# Substitutions in a nanobody against a BON domain-containing protein

A cysteine, the only one in the target sequence, lay on a strand beside a helix, in a site that mixed hydrophobic side chains with charged ones. The target was a BON domain-containing protein from an Armatimonadota bacterium, possibly just one domain of it, and the binder was a nanobody. All structures and binding outcomes here were computed, with no affinity measurements behind them.

Target sequence: MSIVDASMTRDLRREIAKHPVDSSRLEVHVTHGVAYLRGRLDKLRGYHEDLDLGEELARIIKVLRNKPGIRDVVCEVELGGPTLRERLAAESGLRRRRQ

Starting nanobody, numbered sequentially rather than by an antibody scheme: EVQLVESGGGLVQAGESLRLSCAASGSLTDILMMGWYRQPPGKQREGVAAIFTGGSTAYAESVKGRFAISKANAKNTVYLQMNSLRPEDTAVYYCKVTGDKPSYWGQGTQVTVSS

Folding the sequences together gives this model.
Amino acid sequence: MSIVDASMTRDLRREIAKHPVDSSRLEVHVTHGVAYLRGRLDKLRGYHEDLDLGEELARIIKVLRNKPGIRDVVCEVELGGPTLRERLAAESGLRRRRQ
Amino acid sequence: EVQLVESGGGLVQAGESLRLSCAASGSLTDILMMGWYRQPPGKQREGVAAIFTGGSTAYAESVKGRFAISKANAKNTVYLQMNSLRPEDTAVYYCKVTGDKPSYWGQGTQVTVSS
């Protein structure tokens, strides 16, 4: 990975962090001006249950494609979100996990 | 000013496959995303799959590995191949297009999966 690729990767992570999503399980790497997004994108816990993760990812992709030095964005991302089971588990354990 | 026409819904048996189509027409400045959403009986509408400018895709966890979204670039048409269908996949399936302006929705196509 070149110094330029590493710097671009850092810039992309900062950009993604501005969006109202949980990107903690999202992998981001730049190689030869191509941004690769893999892994998983989730809703922020506790709010915005009606948030459309697909639209948010689309907005992220648009911004990244417009970054200087980025030729393309390629992703293979799983869109997360609470299932009924996950919401029930999170509600029963919410007080133990919140800081 | 944008029209979305879904097709391909119907009644199928569990384990079978179905392919949905959505054709977008009208005045779109830029298409950022075309996606499939579904509303099961008595439940909220949920995202299923999306395809983005450049051909990248994203899927809901519940359908990954069973459903595949694809696009015919020349036609602004998106497809959803649904394999290994289950009764819980029963829903009205909606196409959505997101551009620089508000999103547009289709009217939906019913998919019913019987045991």

In this first baseline, the binder's CDR2 lay along the target strand from Cys75 to Leu79 and reached the helix. CDR1 and CDR3 met the helix around target Glu55 and Lys62.

## Phe52→His

With Phe52→His in the binder's CDR2, predicted affinity was far lower. Phenylalanine had rested against target Leu57, Ala58 and Ile61 on the helix and Cys75 on the strand, whereas the mutant could not be placed reliably. Histidine was probably too small and polar for this hydrophobic patch.

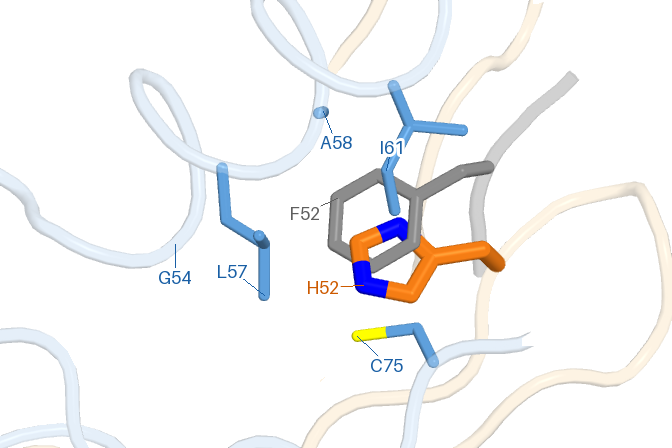
Phe52→His, with the old side chain gray, the new one orange, and target Leu57, Ala58, Ile61 and Cys75 blue. The close-ups each come from a single predicted structure, whose polar contacts are dashed; the discussion ignores those that don't recur across predictions.

## Phe52→Lys

Engineering Phe52→Lys into the binder made it a much looser predicted partner than the baseline. No dependable binding arrangement emerged. Lysine likely failed because it replaced a flat ring with a flexible chain whose charge would be costly to bury.

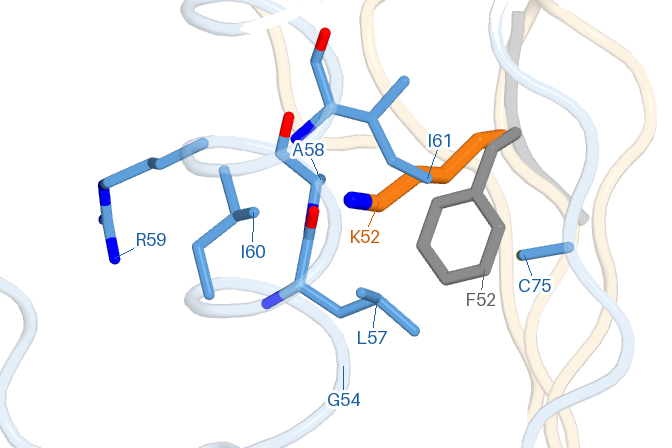
Phe52→Lys overlaid on the baseline pose, near target Leu57, Ala58, Ile61 and Cys75.

## Ser56→Val

Computed affinity after Ser56→Val, also in CDR2, stood far below the baseline's. Serine had touched target Cys75 and hydrogen-bonded to its backbone. The mutant's position was uncertain, but valine has no hydroxyl to make that bond, and its branching may have crowded the strand.

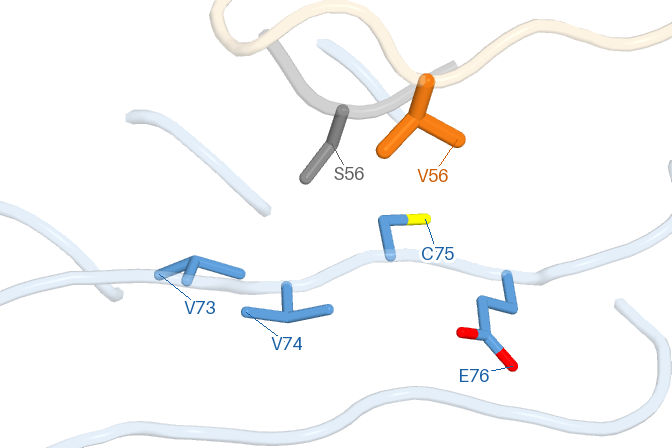
Ser56→Val beside target Val73, Val74, Cys75 and Glu76.

## Ser56→Asp

As for Ser56→Asp, the binder ended up binding far worse in the prediction, and no convincing complex formed. Aspartate is polar, but unlike serine its charged side chain cannot donate a hydrogen bond to a backbone carbonyl. Polarity alone was apparently insufficient beside target Cys75.

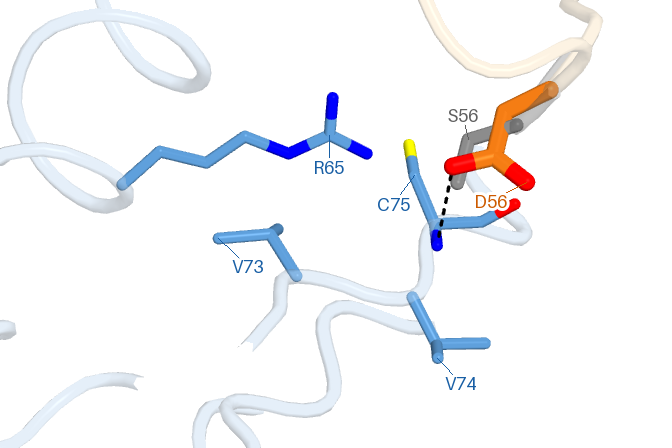
Ser56→Asp with target Arg65, Val73, Val74 and Cys75.

## Thr53→Pro

Assessing Thr53→Pro in CDR2 suggested better binding to the target. Threonine and proline each only grazed target Arg65, but nearby binder Thr57 gained a backbone-to-backbone hydrogen bond with target Cys75. Proline restricts backbone rotation, so it may have held the loop in a shape suited to pairing with the strand. This mutant became the baseline.

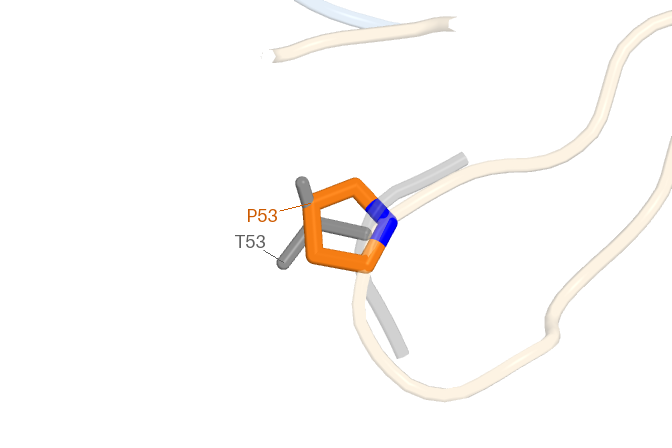
Thr53→Pro, with no target residue near enough to be drawn.

## Ser56→Leu

What Ser56→Leu did was sharply reduce predicted binding. In the new baseline, serine hydrogen-bonded to the backbones of target Val73 and Cys75; leucine instead pressed against those residues and Ile61. Binder Pro53 gained a backbone hydrogen bond to target Arg65, but binder Thr57 lost its bond with Cys75, and binder Ala58 lost contact with target Val77. The added hydrophobic contact seemed a poor trade for close strand pairing.

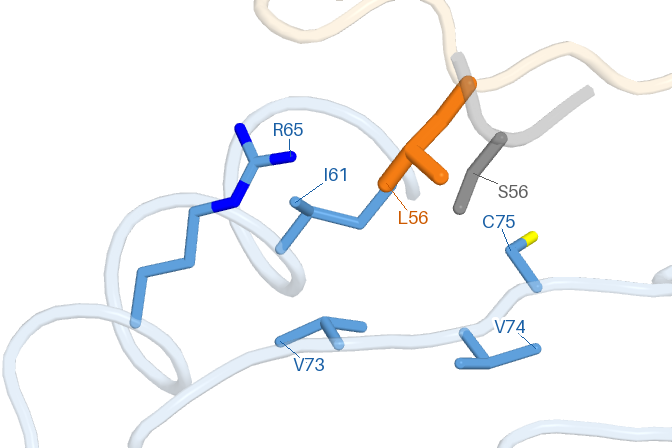
Ser56→Leu among target Ile61, Arg65, Val73 and Cys75.

## Ala58→Trp

Once Ala58→Trp was in the binder's CDR2, expected affinity was much lower. The alanine methyl had nestled against target Val77 and Leu79, while the mutant yielded no trustworthy pose. Where the two backbones ran so close, there was probably no room for an indole ring.

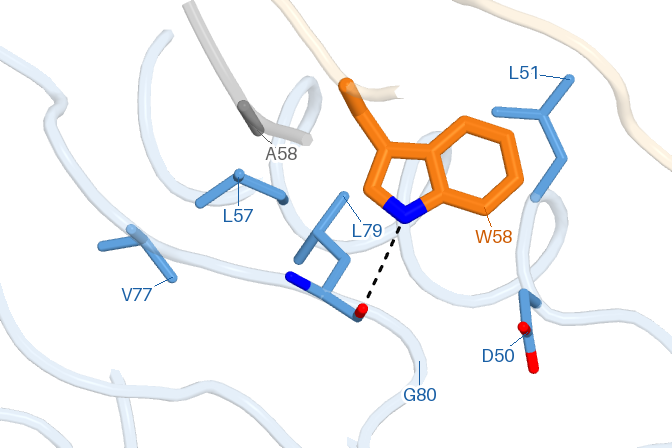
Binder Ala58→Trp near target Leu51, Leu57, Val77 and Leu79.

## Pro102→Ala

With Pro102→Ala built into CDR3, the binder was predicted to be a tighter partner. Neither residue made lasting contact with the target, so the contacts did not explain the gain. Removing proline may have let the loop settle more comfortably. The substitution joined Thr53→Pro in the baseline.

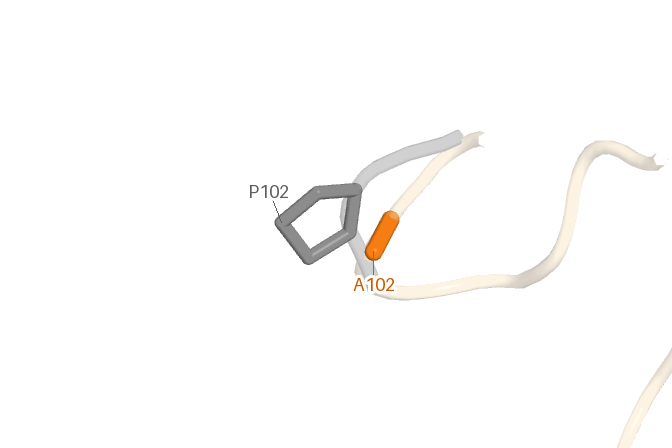
Pro102→Ala, with no target residue close enough to appear.

## Ser56→Trp

Modelled affinity after Ser56→Trp fell far below that of the updated baseline. Serine had still been bonded to the backbone of target Cys75, and the mutant had no well-defined placement. Tryptophan presumably both sacrificed that bond and obstructed the approach to the strand.

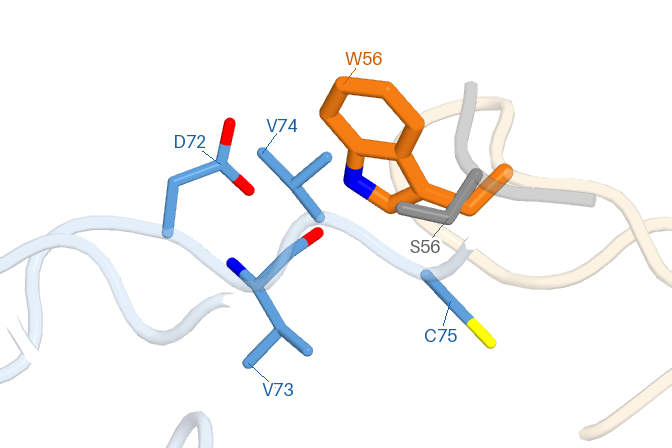
Ser56→Trp beside target Asp72, Val73, Val74 and Cys75.

## Leu32→Lys

With Leu32→Lys in CDR1, the binder came out far worse in predicted binding. Leucine had leaned on target Lys62, whose long hydrocarbon stem can accept a nonpolar neighbour. The new lysine instead brought positive charges close together, making repulsion the likely cause.

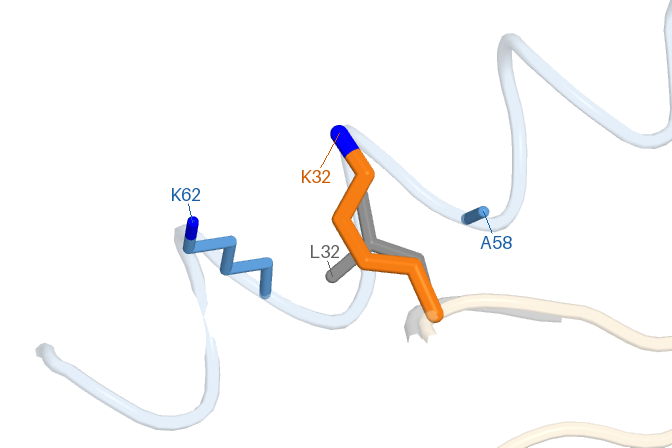
Leu32→Lys with target Ala58 and Lys62.

## Gly54→Lys

Evaluating Gly54→Lys in the binder's CDR2 suggested essentially unchanged binding. Glycine had no consistent target partner; lysine lay against target Arg65, close to its like charge. Binder Thr57 also lost a backbone hydrogen bond that this baseline made with target Val77. The new contact may have offset these costs, and the baseline kept glycine.

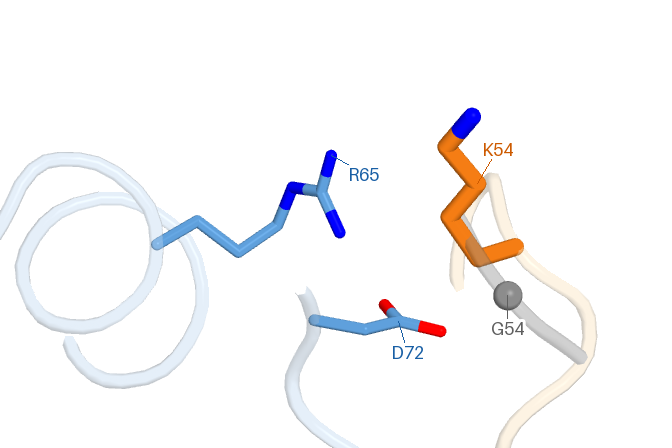
Binder Gly54→Lys near target Arg65 and Asp72.

## Ser56→Leu with Ala102 present

Repeated on the baseline that now carried Ala102, Ser56→Leu reduced predicted binding, plainly though less severely than before. Leucine again exchanged serine's hydrogen bonding for contact with target Ile61, Val73 and Cys75. Binder Phe52 lost touch with Cys75, while binder Thr57 and Ala58 lost their respective backbone bond and packing with target Val77. In both settings, the larger side chain appeared to disturb its neighbours.

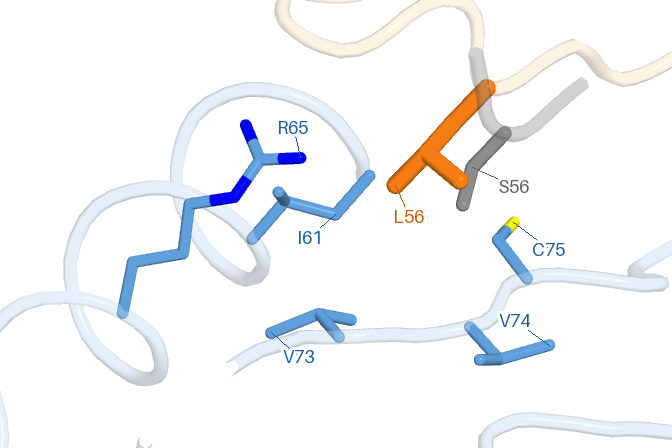
Ser56→Leu beside target Ile61, Arg65, Val73 and Cys75.

## Thr98→Asp

Once Thr98→Asp was in CDR3, computed affinity was far lower. Threonine had sat against target Glu55 and hydrogen-bonded to it, whereas the mutant's binding geometry was unresolved. Aspartate probably turned a favourable pairing into repulsion between carboxylates.

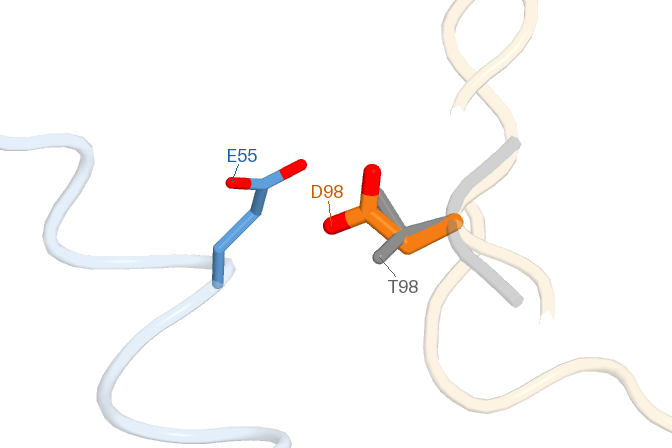
Thr98→Asp superimposed on the baseline pose, beside target Glu55.

## Asp100→Glu

Introducing Asp100→Glu into CDR3 left the binder about as tight a partner in the prediction. Glutamate preserved the salt bridge to target Lys62 and added some packing against it. Charge seemed to matter more than reach here, and the baseline retained aspartate.

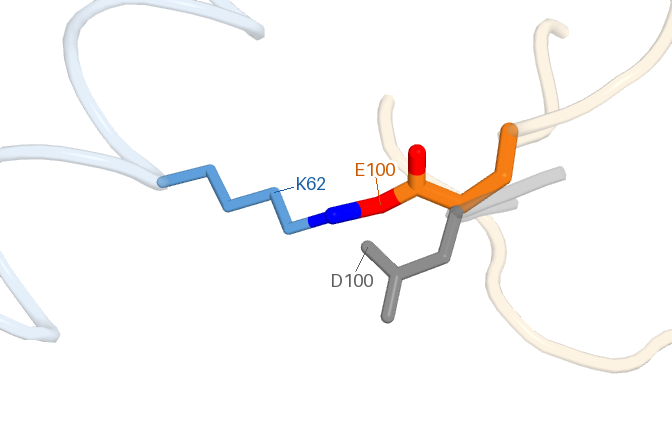
Asp100→Glu next to target Lys62.

## Phe52→Leu

Predicted affinity after Phe52→Leu stood far beneath the baseline's. No reliable complex showed whether leucine could reach the ring's partners, target Leu57, Ala58, Ile61 and Cys75. Since leucine is also hydrophobic, the result suggested that the size and flat shape of the ring mattered too.

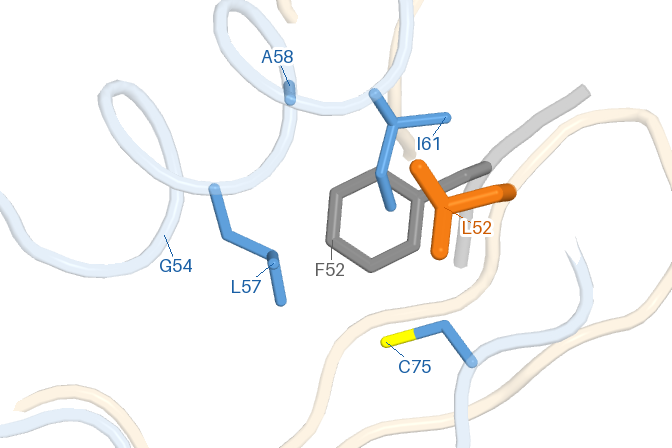
Phe52→Leu facing target Leu57, Ala58, Ile61 and Cys75.

## Thr57→Leu

As for Thr57→Leu in CDR2, the binder was modelled to bind about as well as before. The backbone hydrogen bonds to target Cys75 and Val77 survived, although binder Phe52 lost contact with Cys75 and binder Ala58 with Val77. The position probably tolerated the change because it worked through its main chain. Threonine stayed in the baseline.

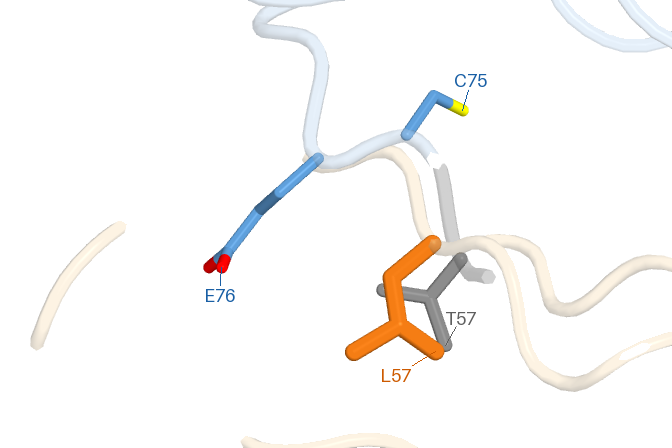
Binder Thr57→Leu alongside target Cys75 and Glu76.

## Lys96→Tyr

The calculation for Lys96→Tyr in CDR3 suggested much poorer binding. Lysine had formed salt bridges with target Asp52 and Glu55, and the mutant could not be positioned with any certainty. A bulky, neutral tyrosine likely left this acidic patch without its countercharge.

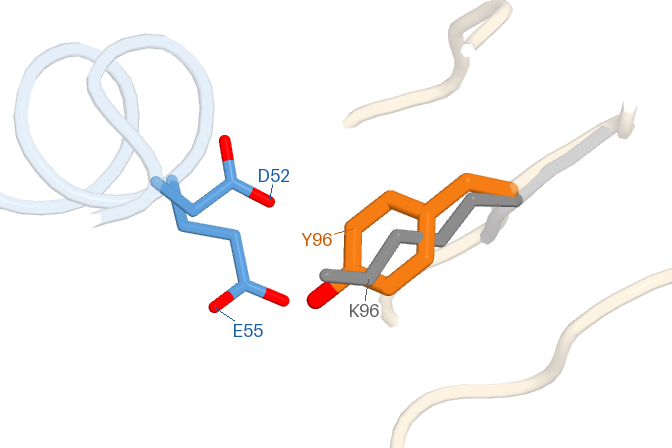
Lys96→Tyr laid over the baseline pose, with target Asp52 and Glu55.

## Phe52→Tyr

What Phe52→Tyr did was leave predicted binding roughly as it was. Tyrosine still covered target Leu57, Ala58 and Ile61, gave up contact with Cys75, and hydrogen-bonded to the backbone of target Gly54. Set beside the histidine, lysine and leucine mutants, this pointed to a preference for a six-membered aromatic ring. The baseline kept phenylalanine.

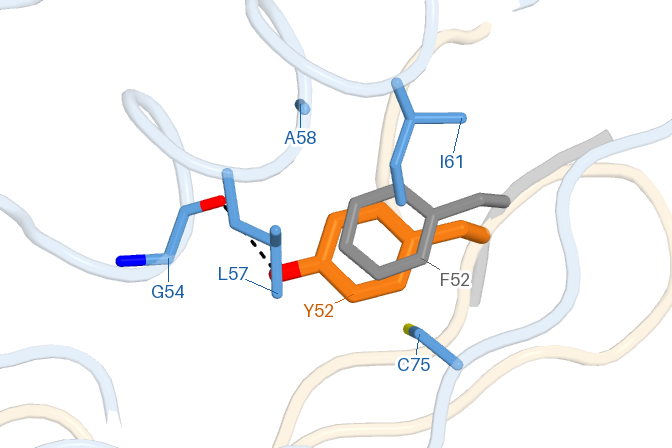
Phe52→Tyr with target Gly54, Leu57, Ala58, Ile61 and Cys75.

## The final design and what the target favoured

The best design carried Thr53→Pro and Pro102→Ala and was predicted to bind better than the starting nanobody, with a confidently modelled interface.

Final sequence: EVQLVESGGGLVQAGESLRLSCAASGSLTDILMMGWYRQPPGKQREGVAAIFPGGSTAYAESVKGRFAISKANAKNTVYLQMNSLRPEDTAVYYCKVTGDKASYWGQGTQVTVSS

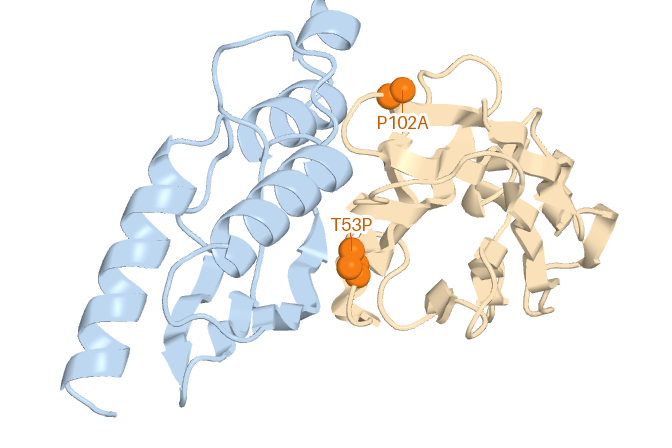
The final complex, with the target pale blue, the binder pale orange, and the Pro53 and Ala102 side chains as orange spheres.

The predictions favoured a binder whose backbone, at Thr57, Tyr59 and Glu61, paired with the target strand at Cys75, Val77 and Leu79. Around that pairing, they preferred phenylalanine or tyrosine at binder position 52, a small hydrogen-bonding serine at 56, and compact alanine over tryptophan at 58. Binder positions 54 and 57 each tolerated the replacement tried.

Toward the helix, they favoured complementary chemistry: a positive side chain at binder position 96 for target Asp52 and Glu55, a neutral hydrogen-bond donor at 98 for Glu55, and, for target Lys62, a nonpolar residue at 32 with either acidic residue at 100.

Both predicted gains came from residues that made little or no target contact, perhaps through loop shape. The predictions thus favoured adjusting the loops around the existing contacts, while avoiding loss of the six-membered ring at binder position 52, extra bulk at 56 or 58, and like charges facing target Glu55 or Lys62.